Edits to a nanobody modelled against an LprI family protein

The target is a lysozyme inhibitor LprI family protein from Roseibium, possibly a single domain of it.

Target sequence: MFKPQILALFCLSTAWALSAEAQDVRYSDQPLEACLQGATTAIEEQGCIGLASQACQDANDLGGTTVGMVACGGKEAEFWDRKLNEIYGSLVKKAEANDREMKEIGATVPLILPALRDMQRAWITYRDRTCDYEYSQWGGGTGGGPASVACQSRMTALQYIYLKHSWPFDN

Starting nanobody binder, numbered sequentially along the chain: QVQLVESGGGLVQAGGSLRLSCAASGFTFRIILLAWYRQAPGKEREWVAAIIPFSDEIKYADSVKGRFTISRDNAKNTVYLQMNSLKPEDTAVYYCYVRSRDKYWGQGTQVTVSA

Modelled complex:
């Protein structure tokens, strides 16, 4: 797999470390996989966000509690993190191949790979600050945990959807 | 369906000229690179000439500079390779190459330059 330490896309491990001990929940990616399989546009894909977390909350006695919401939401956030890492890795390979080809023919066009990496690094910072801002709005209340996890899940899913449709040669 | 239709290959004596054509059709994505490659018997495929439409850059391999000219018809998605002062070393199968989202290759056209 990719070896750049930019795989800090695994920030879910840090989010897990910031919360109370994780709860075991019955969780499945299937609602998201089914929804995404049926979606063809970015708008339709956005409609899939939250489906696995909600199904997880419905399937567990703890699902209506703050702890259960965090556990279920965390599982969905892990799904989106895997999807994001997959599409980002695919784009890195495409960008490397493009940049190599242009260098071989002596072209002076801008390089794609550095721009892709810089954008994704900036996005990681933007996601973290955005979710900190949304967390802070709870004033220390118990809703902050679920809000932060939902924010991380949503932001990661939206970035995945953006990257999936961003390669300019795939219109 | 993407199609690349090459023409213009053949047998020519050293010092002669040939003009290759490649008509590209069926593309639904932007064309990023138009190029000719060649592959001589027992050798790896090598880049010969390229056009980058967005920048209007035209590039040539050192082995063909001054002898070959790549051009395009602005409306027809057709790329040409004018090959002058041909040498036996230019003998190869010449491939049209178009890159958009994916890489597309023509079937190739044989160019044979006799001594």
């Amino acid at each position: 797999m990719f070896k750049p330490q930019i795989l800090a896309l695994f920030c879910l491990s840090t989010a897990w470390a910031l919360s109370a001990e994780a709860q075991d929940v019955r969780y499945s990616d299937q609602p998201l996989e089914a929804c995404l399989q049926g979606a063809t546009t970015a708008i339709e894909e956005q409609g899939c966000i939250g489906l696995a977390s909600q199904a997880c909350q419905d399937a567990n006695d703890l699902g209506g509690t703050t702890v259960g919401m965090v556990a279920c939401g965390g599982k969905e956030a892990e799904f989106w993190d895997r999807k994001l890492n997959e599409i980002y890795g695919s784009l890195v390979k495409k960008a490397e191949a493009n940049d190599r080809e242009m260098k071989e023919i002596g072209a002076t066009v801008p390089l794609i790979l550095p721009a892709l990496r810089d954008m994704q690094r900036a996005w990681i910072t933007y996601r973290d600050r955005t979710c900190d801002y949304e967390y802070s709005q709870w004033g220390g209340g118990t809703g902050g945990g679920p809000a932060s996890v939902a924010c991380q899940s949503r932001m990661t899913a939206l970035q995945y959807i953006y990257l999936k449709h961003s390669w300019p040669f795939d219109n | 369906q993407v199609q690349l239709v090459e023409s213009g290959g053949g047998l020519v004596q050293a010092g002669g000229s040939l003009r290759l054509s490649c008509a590209a059709s069926g593309f639904t994505f932007r064309i990023i690179l138009l190029a000719w490659y060649r592959q001589a018997p027992g050798k790896e495929r090598e880049w010969v000439a390229a056009i980058i439409p967005f920048s209007d850059e035209i590039k040539y391999a050192d082995s063909v500079k001054g002898r070959f000219t790549i051009s395009r018809d602005n409306a027809k998605n057709t790329v040409y390779l004018q090959m002058n002062s041909l040498k036996p070393e230019d003998t190869a199968v010449y491939y049209c190459y178009v890159r958009s989202r994916d890489k597309y290759w023509g079937q190739g056209t044989q160019v044979t330059v006799s001594a």

All structures and effects are computed, not measured, with each effect drawn from a comparison of predicted interfaces.

The variant changing binder tyrosine 97 to histidine and lysine 103 to tryptophan, both in CDR3, gains predicted strength over the starting design. The model cannot place the starting nanobody reliably, but now both new residues hydrogen-bond to target Glu101, and Trp103 rests against target Lys94, Ala97 and Asn98. Tryptophan plausibly suits this helix because it offers both a broad face and a hydrogen-bond donor. The edits' separate contributions are unresolved, and both enter the running best.

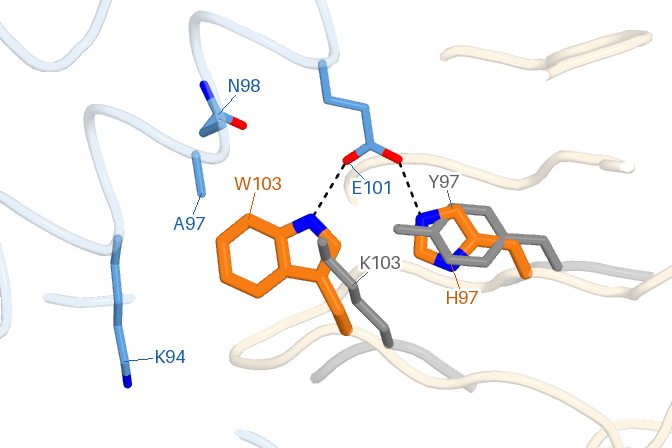
Tyrosine 97 to histidine and lysine 103 to tryptophan, with target Lys94, Ala97, Asn98 and Glu101; old side chains are gray, new ones orange and target residues blue. The close-ups each come from a single predicted structure, whose polar contacts are dashed; the text goes by what most predictions agree on, which may be fewer bonds.

Binder phenylalanine 27 to serine, in CDR1, has essentially no effect on predicted binding. Neither side chain keeps a stable contact with the target, so the ring seems dispensable here. The running best is unchanged.

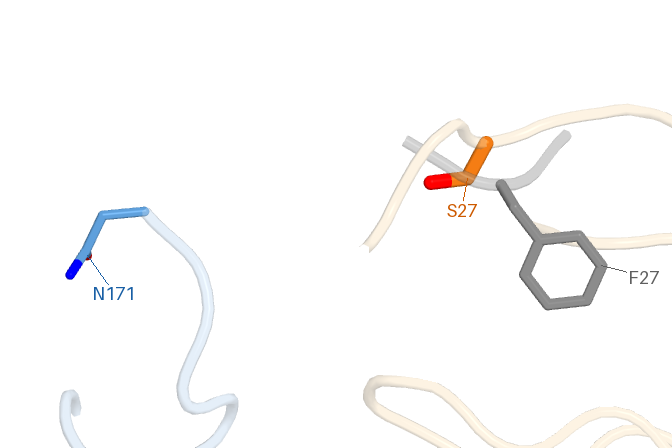
Phenylalanine 27 to serine, with target Asn171.

With phenylalanine 27 to leucine and, in CDR2, lysine 59 to arginine, the binder's predicted affinity holds steady. Leu27 makes no lasting contact. Arg59, also long and positively charged, reproduces lysine's packing against target Ile105 and its hydrogen bond to the target Gly106 backbone. Neither edit is kept.

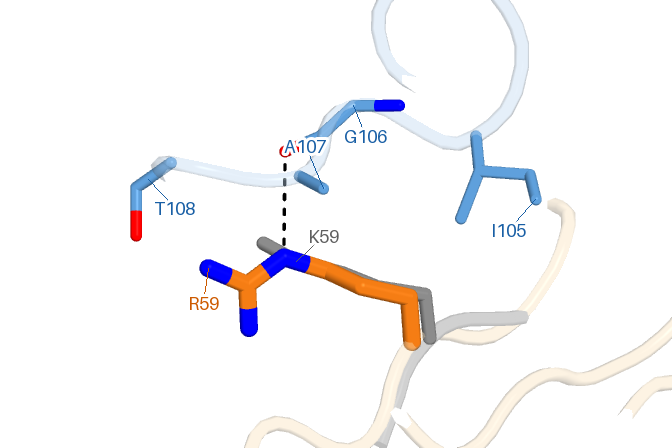
Lysine 59 to arginine, with target Ile105, Gly106, Ala107 and Thr108.

If threonine 28 to proline and leucine 33 to phenylalanine are introduced into the binder's CDR1, predicted binding is severely impaired. Thr28 had a backbone hydrogen bond to target Asn171, and Leu33 lay against target Glu101 and Ile105; the variant has no dependable placement. Proline restricts the backbone and phenylalanine adds bulk, so either could be responsible. Both are discarded.

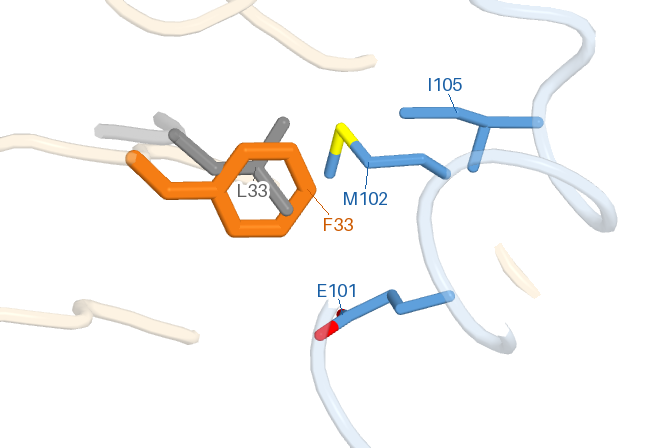
Leucine 33 to phenylalanine, with target Glu101, Met102 and Ile105.

The variant changing binder arginine 30 to tryptophan, in CDR1, keeps about the predicted strength of the running best. Arg30 only grazes target Pro168 and Phe169, and Trp30 finds no regular partner, although binder His97 gains packing against target Glu101. A large ring apparently adds little at this fringe, and it is not retained.

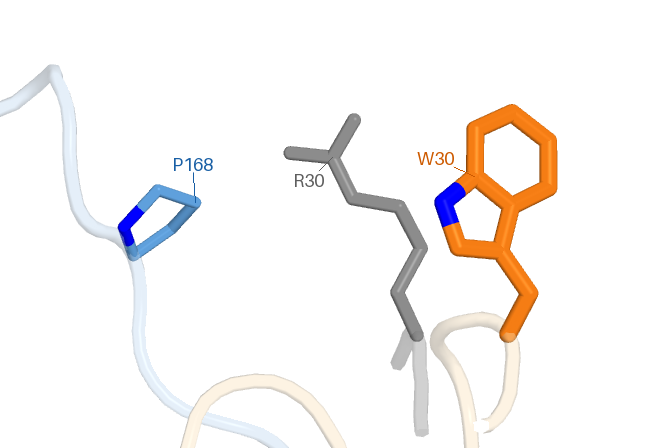
Arginine 30 to tryptophan, with target Pro168.

Binder isoleucine 52 to valine, in CDR2, is neutral for predicted binding. Ile52 sits against target Ala107, whereas valine, one carbon smaller, only brushes target Ala107 and Val109. This nonpolar contact seems to tolerate some loosening. Isoleucine stays.

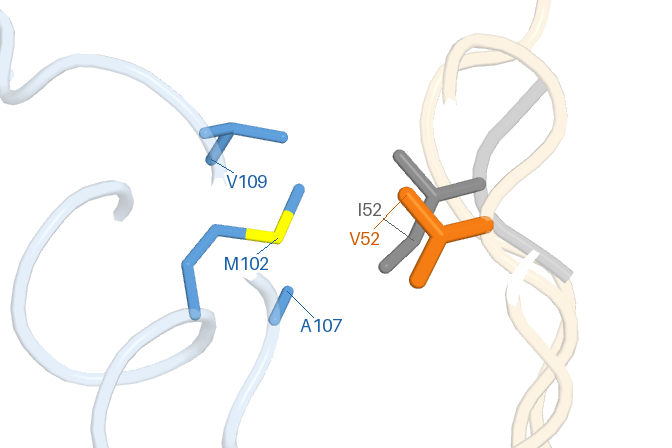
Isoleucine 52 to valine, with target Met102, Ala107 and Val109.

When the binder's CDR1 is modified by isoleucine 32 to tyrosine, its predicted affinity falls. Ile32 has only glancing contact with target Asn98 and Met102, yet with tyrosine the complex cannot be modelled with confidence. There may be too little room for the ring, and the edit is dropped.

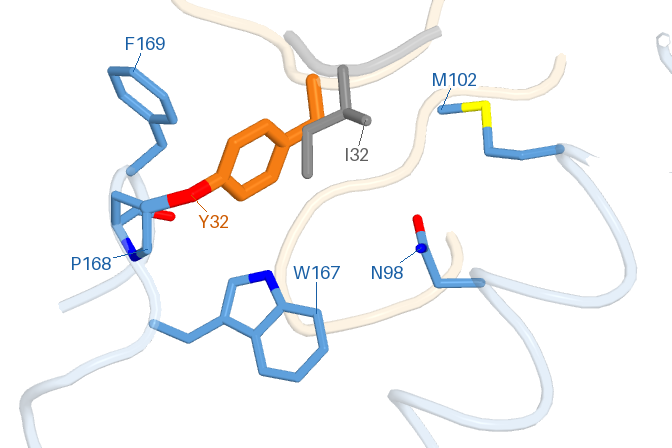
Isoleucine 32 to tyrosine, with target Asn98, Met102, Trp167, Pro168 and Phe169.

Introducing binder lysine 59 to tryptophan impairs predicted binding. The ring covers target Ile105, Gly106 and Ala107, but the hydrogen bond to the Gly106 backbone disappears. Binder Ile52 also leaves target Ala107, and binder Glu57 loses its hydrogen bonds to target Thr108. The added packing appears not to repay this disturbance, so lysine remains.

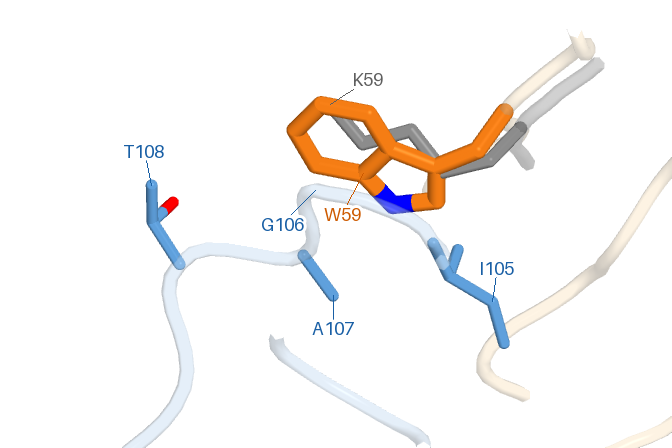
Lysine 59 to tryptophan, with target Ile105, Gly106, Ala107 and Thr108.

The variant changing binder phenylalanine 54 to glycine, in CDR2, forms a stronger predicted interaction than the running best. Neither residue touches the target consistently, so contacts do not explain the gain; glycine may let the loop turn more easily. Gly54 joins the running best.

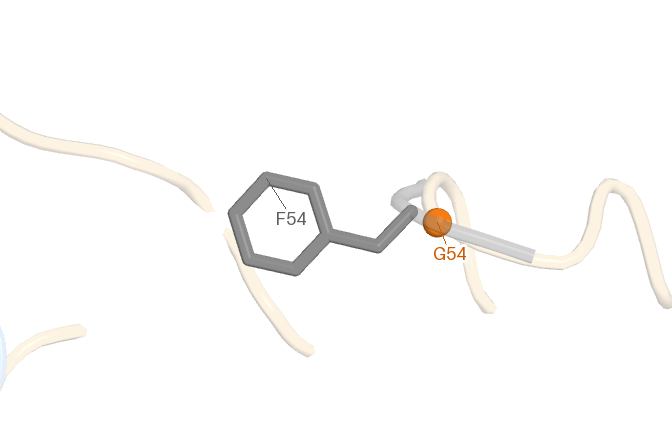
Phenylalanine 54 to glycine, with no target residue near enough to be drawn.

Binder lysine 59 to tyrosine makes little difference to predicted binding. Tyrosine lies against target Gly106 and Ala107, giving up the Ile105 contact and the Gly106 hydrogen bond. Binder Ile52 and Glu57 lose their packing on target Ala107, and Glu57 its bond to the target Thr108 backbone. The ring may compensate, though the contacts do not clearly show why it fares better than tryptophan. The edit is not adopted.

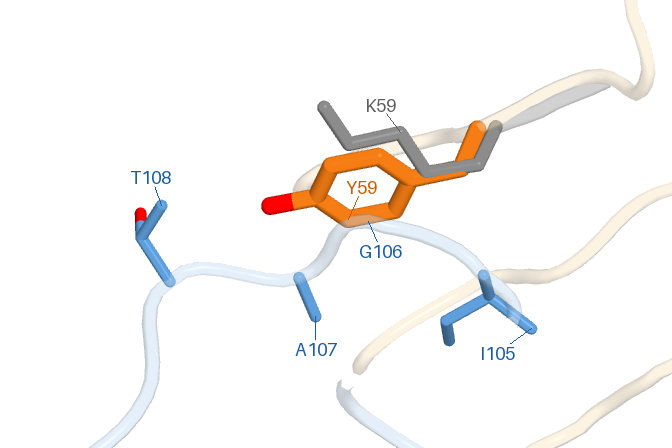
Lysine 59 to tyrosine, with target Ile105, Gly106, Ala107 and Thr108.

Through leucine 33 to tyrosine, the binder's predicted affinity falls sharply. Leucine's fit against target Glu101 and Ile105 gives way to an uncertain binding arrangement. This single edit, like the earlier pair containing phenylalanine, suggests that the site is too tight for an aromatic ring. Leu33 is retained.

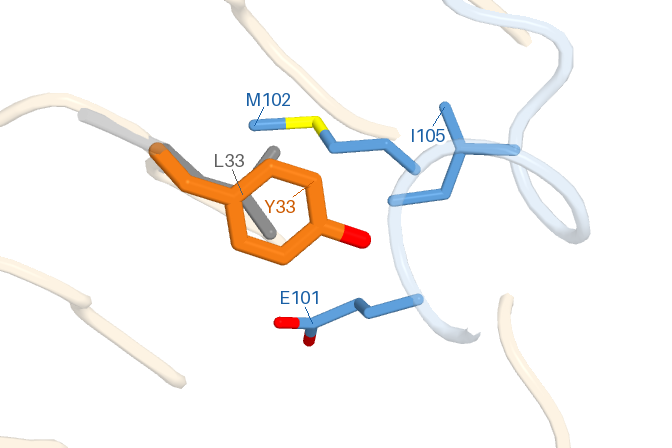
Leucine 33 to tyrosine, with the variant laid onto the earlier design's pose beside target Glu101, Met102 and Ile105.

If binder arginine 99 to tyrosine is introduced in CDR3, predicted binding is greatly impaired. Both residues lie against target Asn98, but only arginine hydrogen-bonds to it. That bond, or arginine's positive charge near an acidic surface, probably matters more than packing. Arg99 stays.

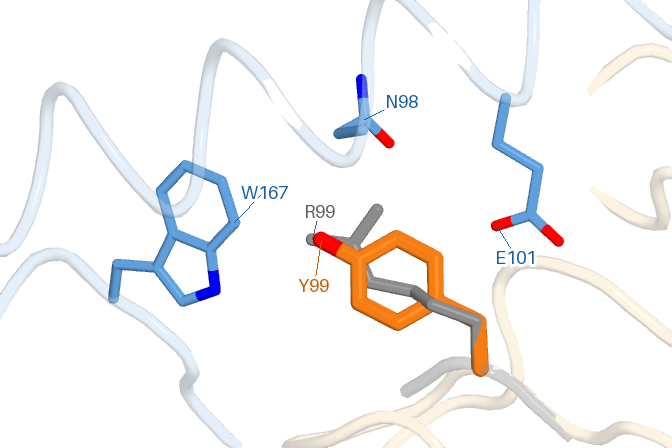
Arginine 99 to tyrosine, with target Asn98, Glu101 and Trp167.

The variant changing binder arginine 101 to glycine, in CDR3, gains predicted strength over the running best. Side-chain packing against target Trp167 is lost, but the backbone keeps its hydrogen bond to Trp167 and adds one to target Asp170. Binder Thr28 now hydrogen-bonds to the Asp170 backbone and nestles against target Asp170 and Asn171, while binder Arg99 loses its packing on target Asn98. Removing the side chain seems to let the target's C-terminal tail settle against both loops. Gly101 is carried forward.

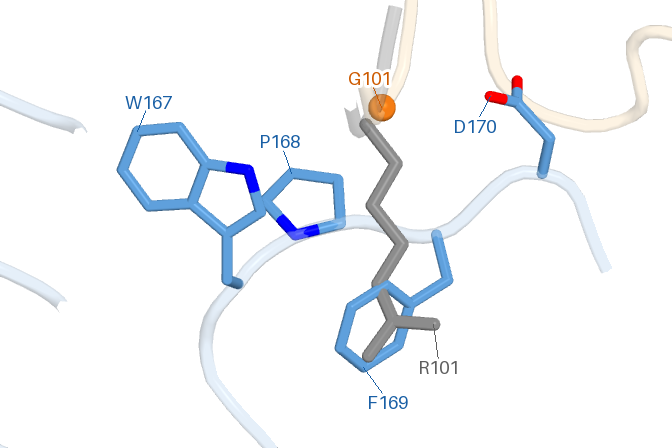
Arginine 101 to glycine, with target Trp167, Pro168, Phe169 and Asp170.

Binder tryptophan 103 to threonine is unfavorable for predicted binding. Trp103 spans target Lys94, Ala97, Asn98 and Trp167 and hydrogen-bonds to target Glu101; threonine keeps none of these contacts. Binder Thr28 and Phe29 also lose their bonds to target Asp170. New contacts, including a salt bridge from binder Arg99 to target Glu101, do not make up the loss. Trp103 appears to be an anchor and is kept.

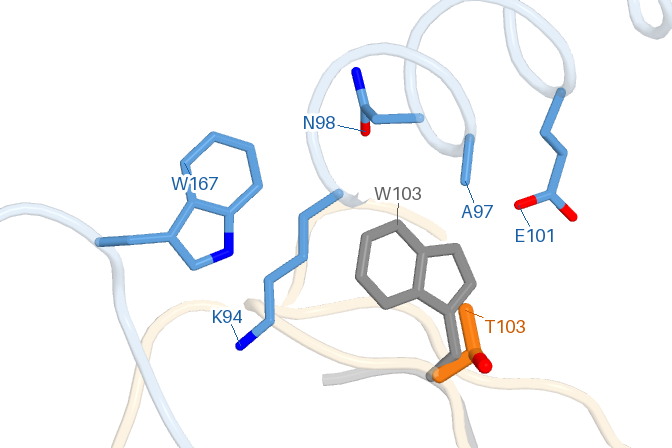
Tryptophan 103 to threonine, with target Lys94, Ala97, Asn98, Glu101 and Trp167.

With phenylalanine 29 to isoleucine in CDR1 and glycine 101 to arginine, the binder's predicted affinity falls. Position 29 trades packing on target Pro168 and a backbone bond to target Asp170 for contact with target Phe169. Arg101 forms a salt bridge with Asp170 but loses the backbone bond to it and approaches the like-charged target Lys94. Binder Thr28 loses the tail contacts that came with Gly101. This fits the earlier preference for glycine, though Ile29 may contribute. Neither edit is kept.

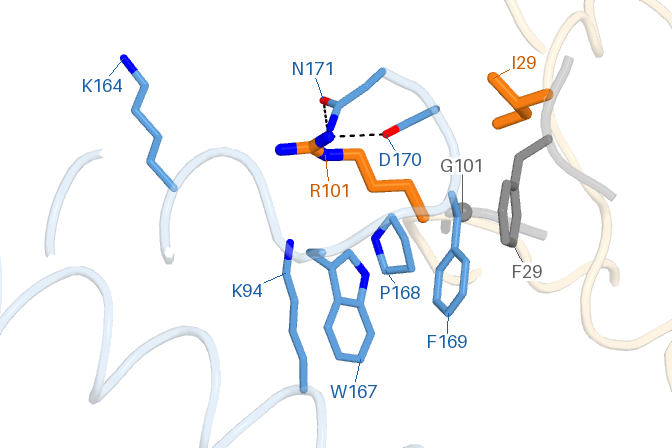
Glycine 101 to arginine and phenylalanine 29 to isoleucine, with target Lys94, Lys164 and Trp167 through Asn171.

Introducing binder phenylalanine 27 to glycine and leucine 33 to arginine severely impairs predicted binding. Position 27 loses only a faint contact with target Asp170. Arg33 gains a salt bridge to target Glu101, a hydrogen bond to target Asn98 and contact with target Met102, but leaves target Ile105. Binder Thr28 loses packing and a hydrogen bond at the tail, and binder Asp102 nears the like-charged target Asp170. Earlier variants make another oversized residue at 33 the likelier cause, although glycine could also unsettle CDR1. Both edits are discarded.

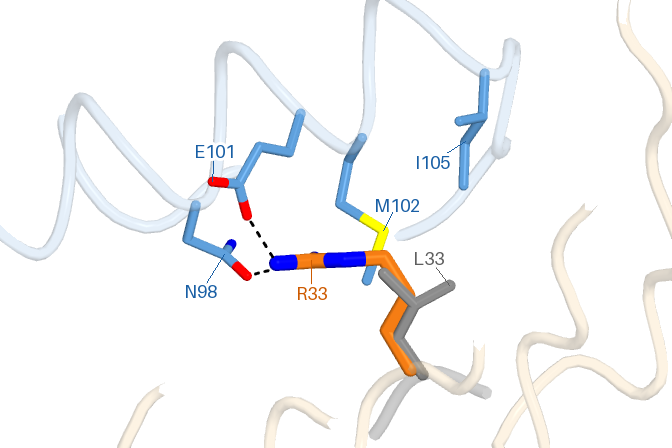
Leucine 33 to arginine, with target Asn98, Glu101, Met102 and Ile105.

The variant changing binder lysine 59 to methionine loses predicted strength against the running best. Methionine contacts target Ile105 and Ala107 but makes no hydrogen bond to target Gly106. Binder Ile52 and Asp102 gain contacts, while binder Trp47 and Thr28 lose bonds to the backbones of target Glu104 and Asp170, respectively. Since tyrosine is tolerated without the Gly106 bond, that loss alone is unlikely to explain the result. Lys59 remains.

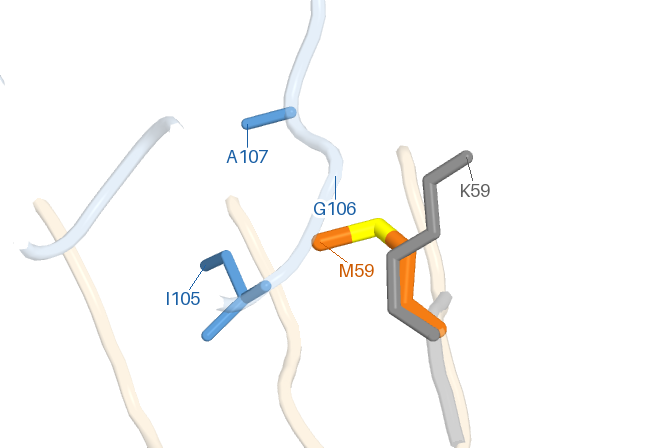
Lysine 59 to methionine, with target Ile105, Gly106 and Ala107.

The best design overall carries Gly54, His97, Gly101 and Trp103. It is predicted to bind far better than the start, with moderate confidence in the modelled interface.

Its sequence is: QVQLVESGGGLVQAGGSLRLSCAASGFTFRIILLAWYRQAPGKEREWVAAIIPGSDEIKYADSVKGRFTISRDNAKNTVYLQMNSLKPEDTAVYYCHVRSGDWYWGQGTQVTVSA

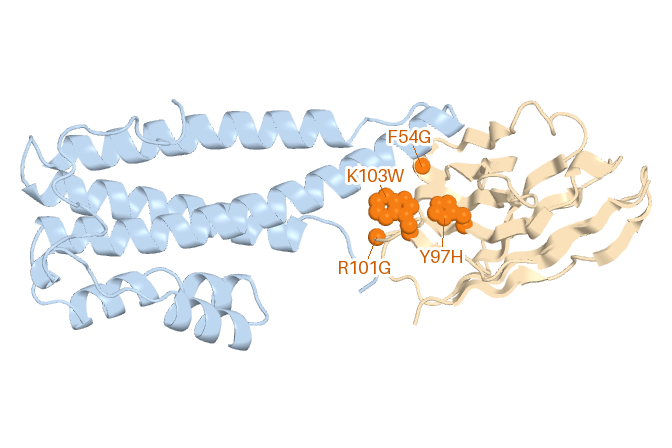
The whole final complex, with the target pale blue, the binder pale orange and side chains differing from the start as orange spheres.

Along the target helix from Lys94 to Ile105, the predictions favor a broad binder tryptophan at 103, a hydrogen-bonding arginine at 99 and a compact leucine at 33. Binder Tyr37, His97 and Trp103 all hydrogen-bond to target Glu101, while binder Trp47 and Ala50 help cover target Ile105. At the adjoining target loop, they favor lysine, arginine or tyrosine at binder position 59 over tryptophan or methionine, alongside a small aliphatic residue at 52 and the hydrogen bonds of Glu57.

At the target's tail, the predictions favor glycine at binder position 101, with Thr28, Phe29, Ser100 and Tyr104 gathered around target Asp170. Glycine is also preferred at 54, away from the interface, whereas the side chains at 27 and 30 appear to matter little. They disfavor bulkier residues at 32 and 33, tyrosine at 99, a small residue at 103, and new salt bridges gained at the expense of existing packing and backbone hydrogen bonds.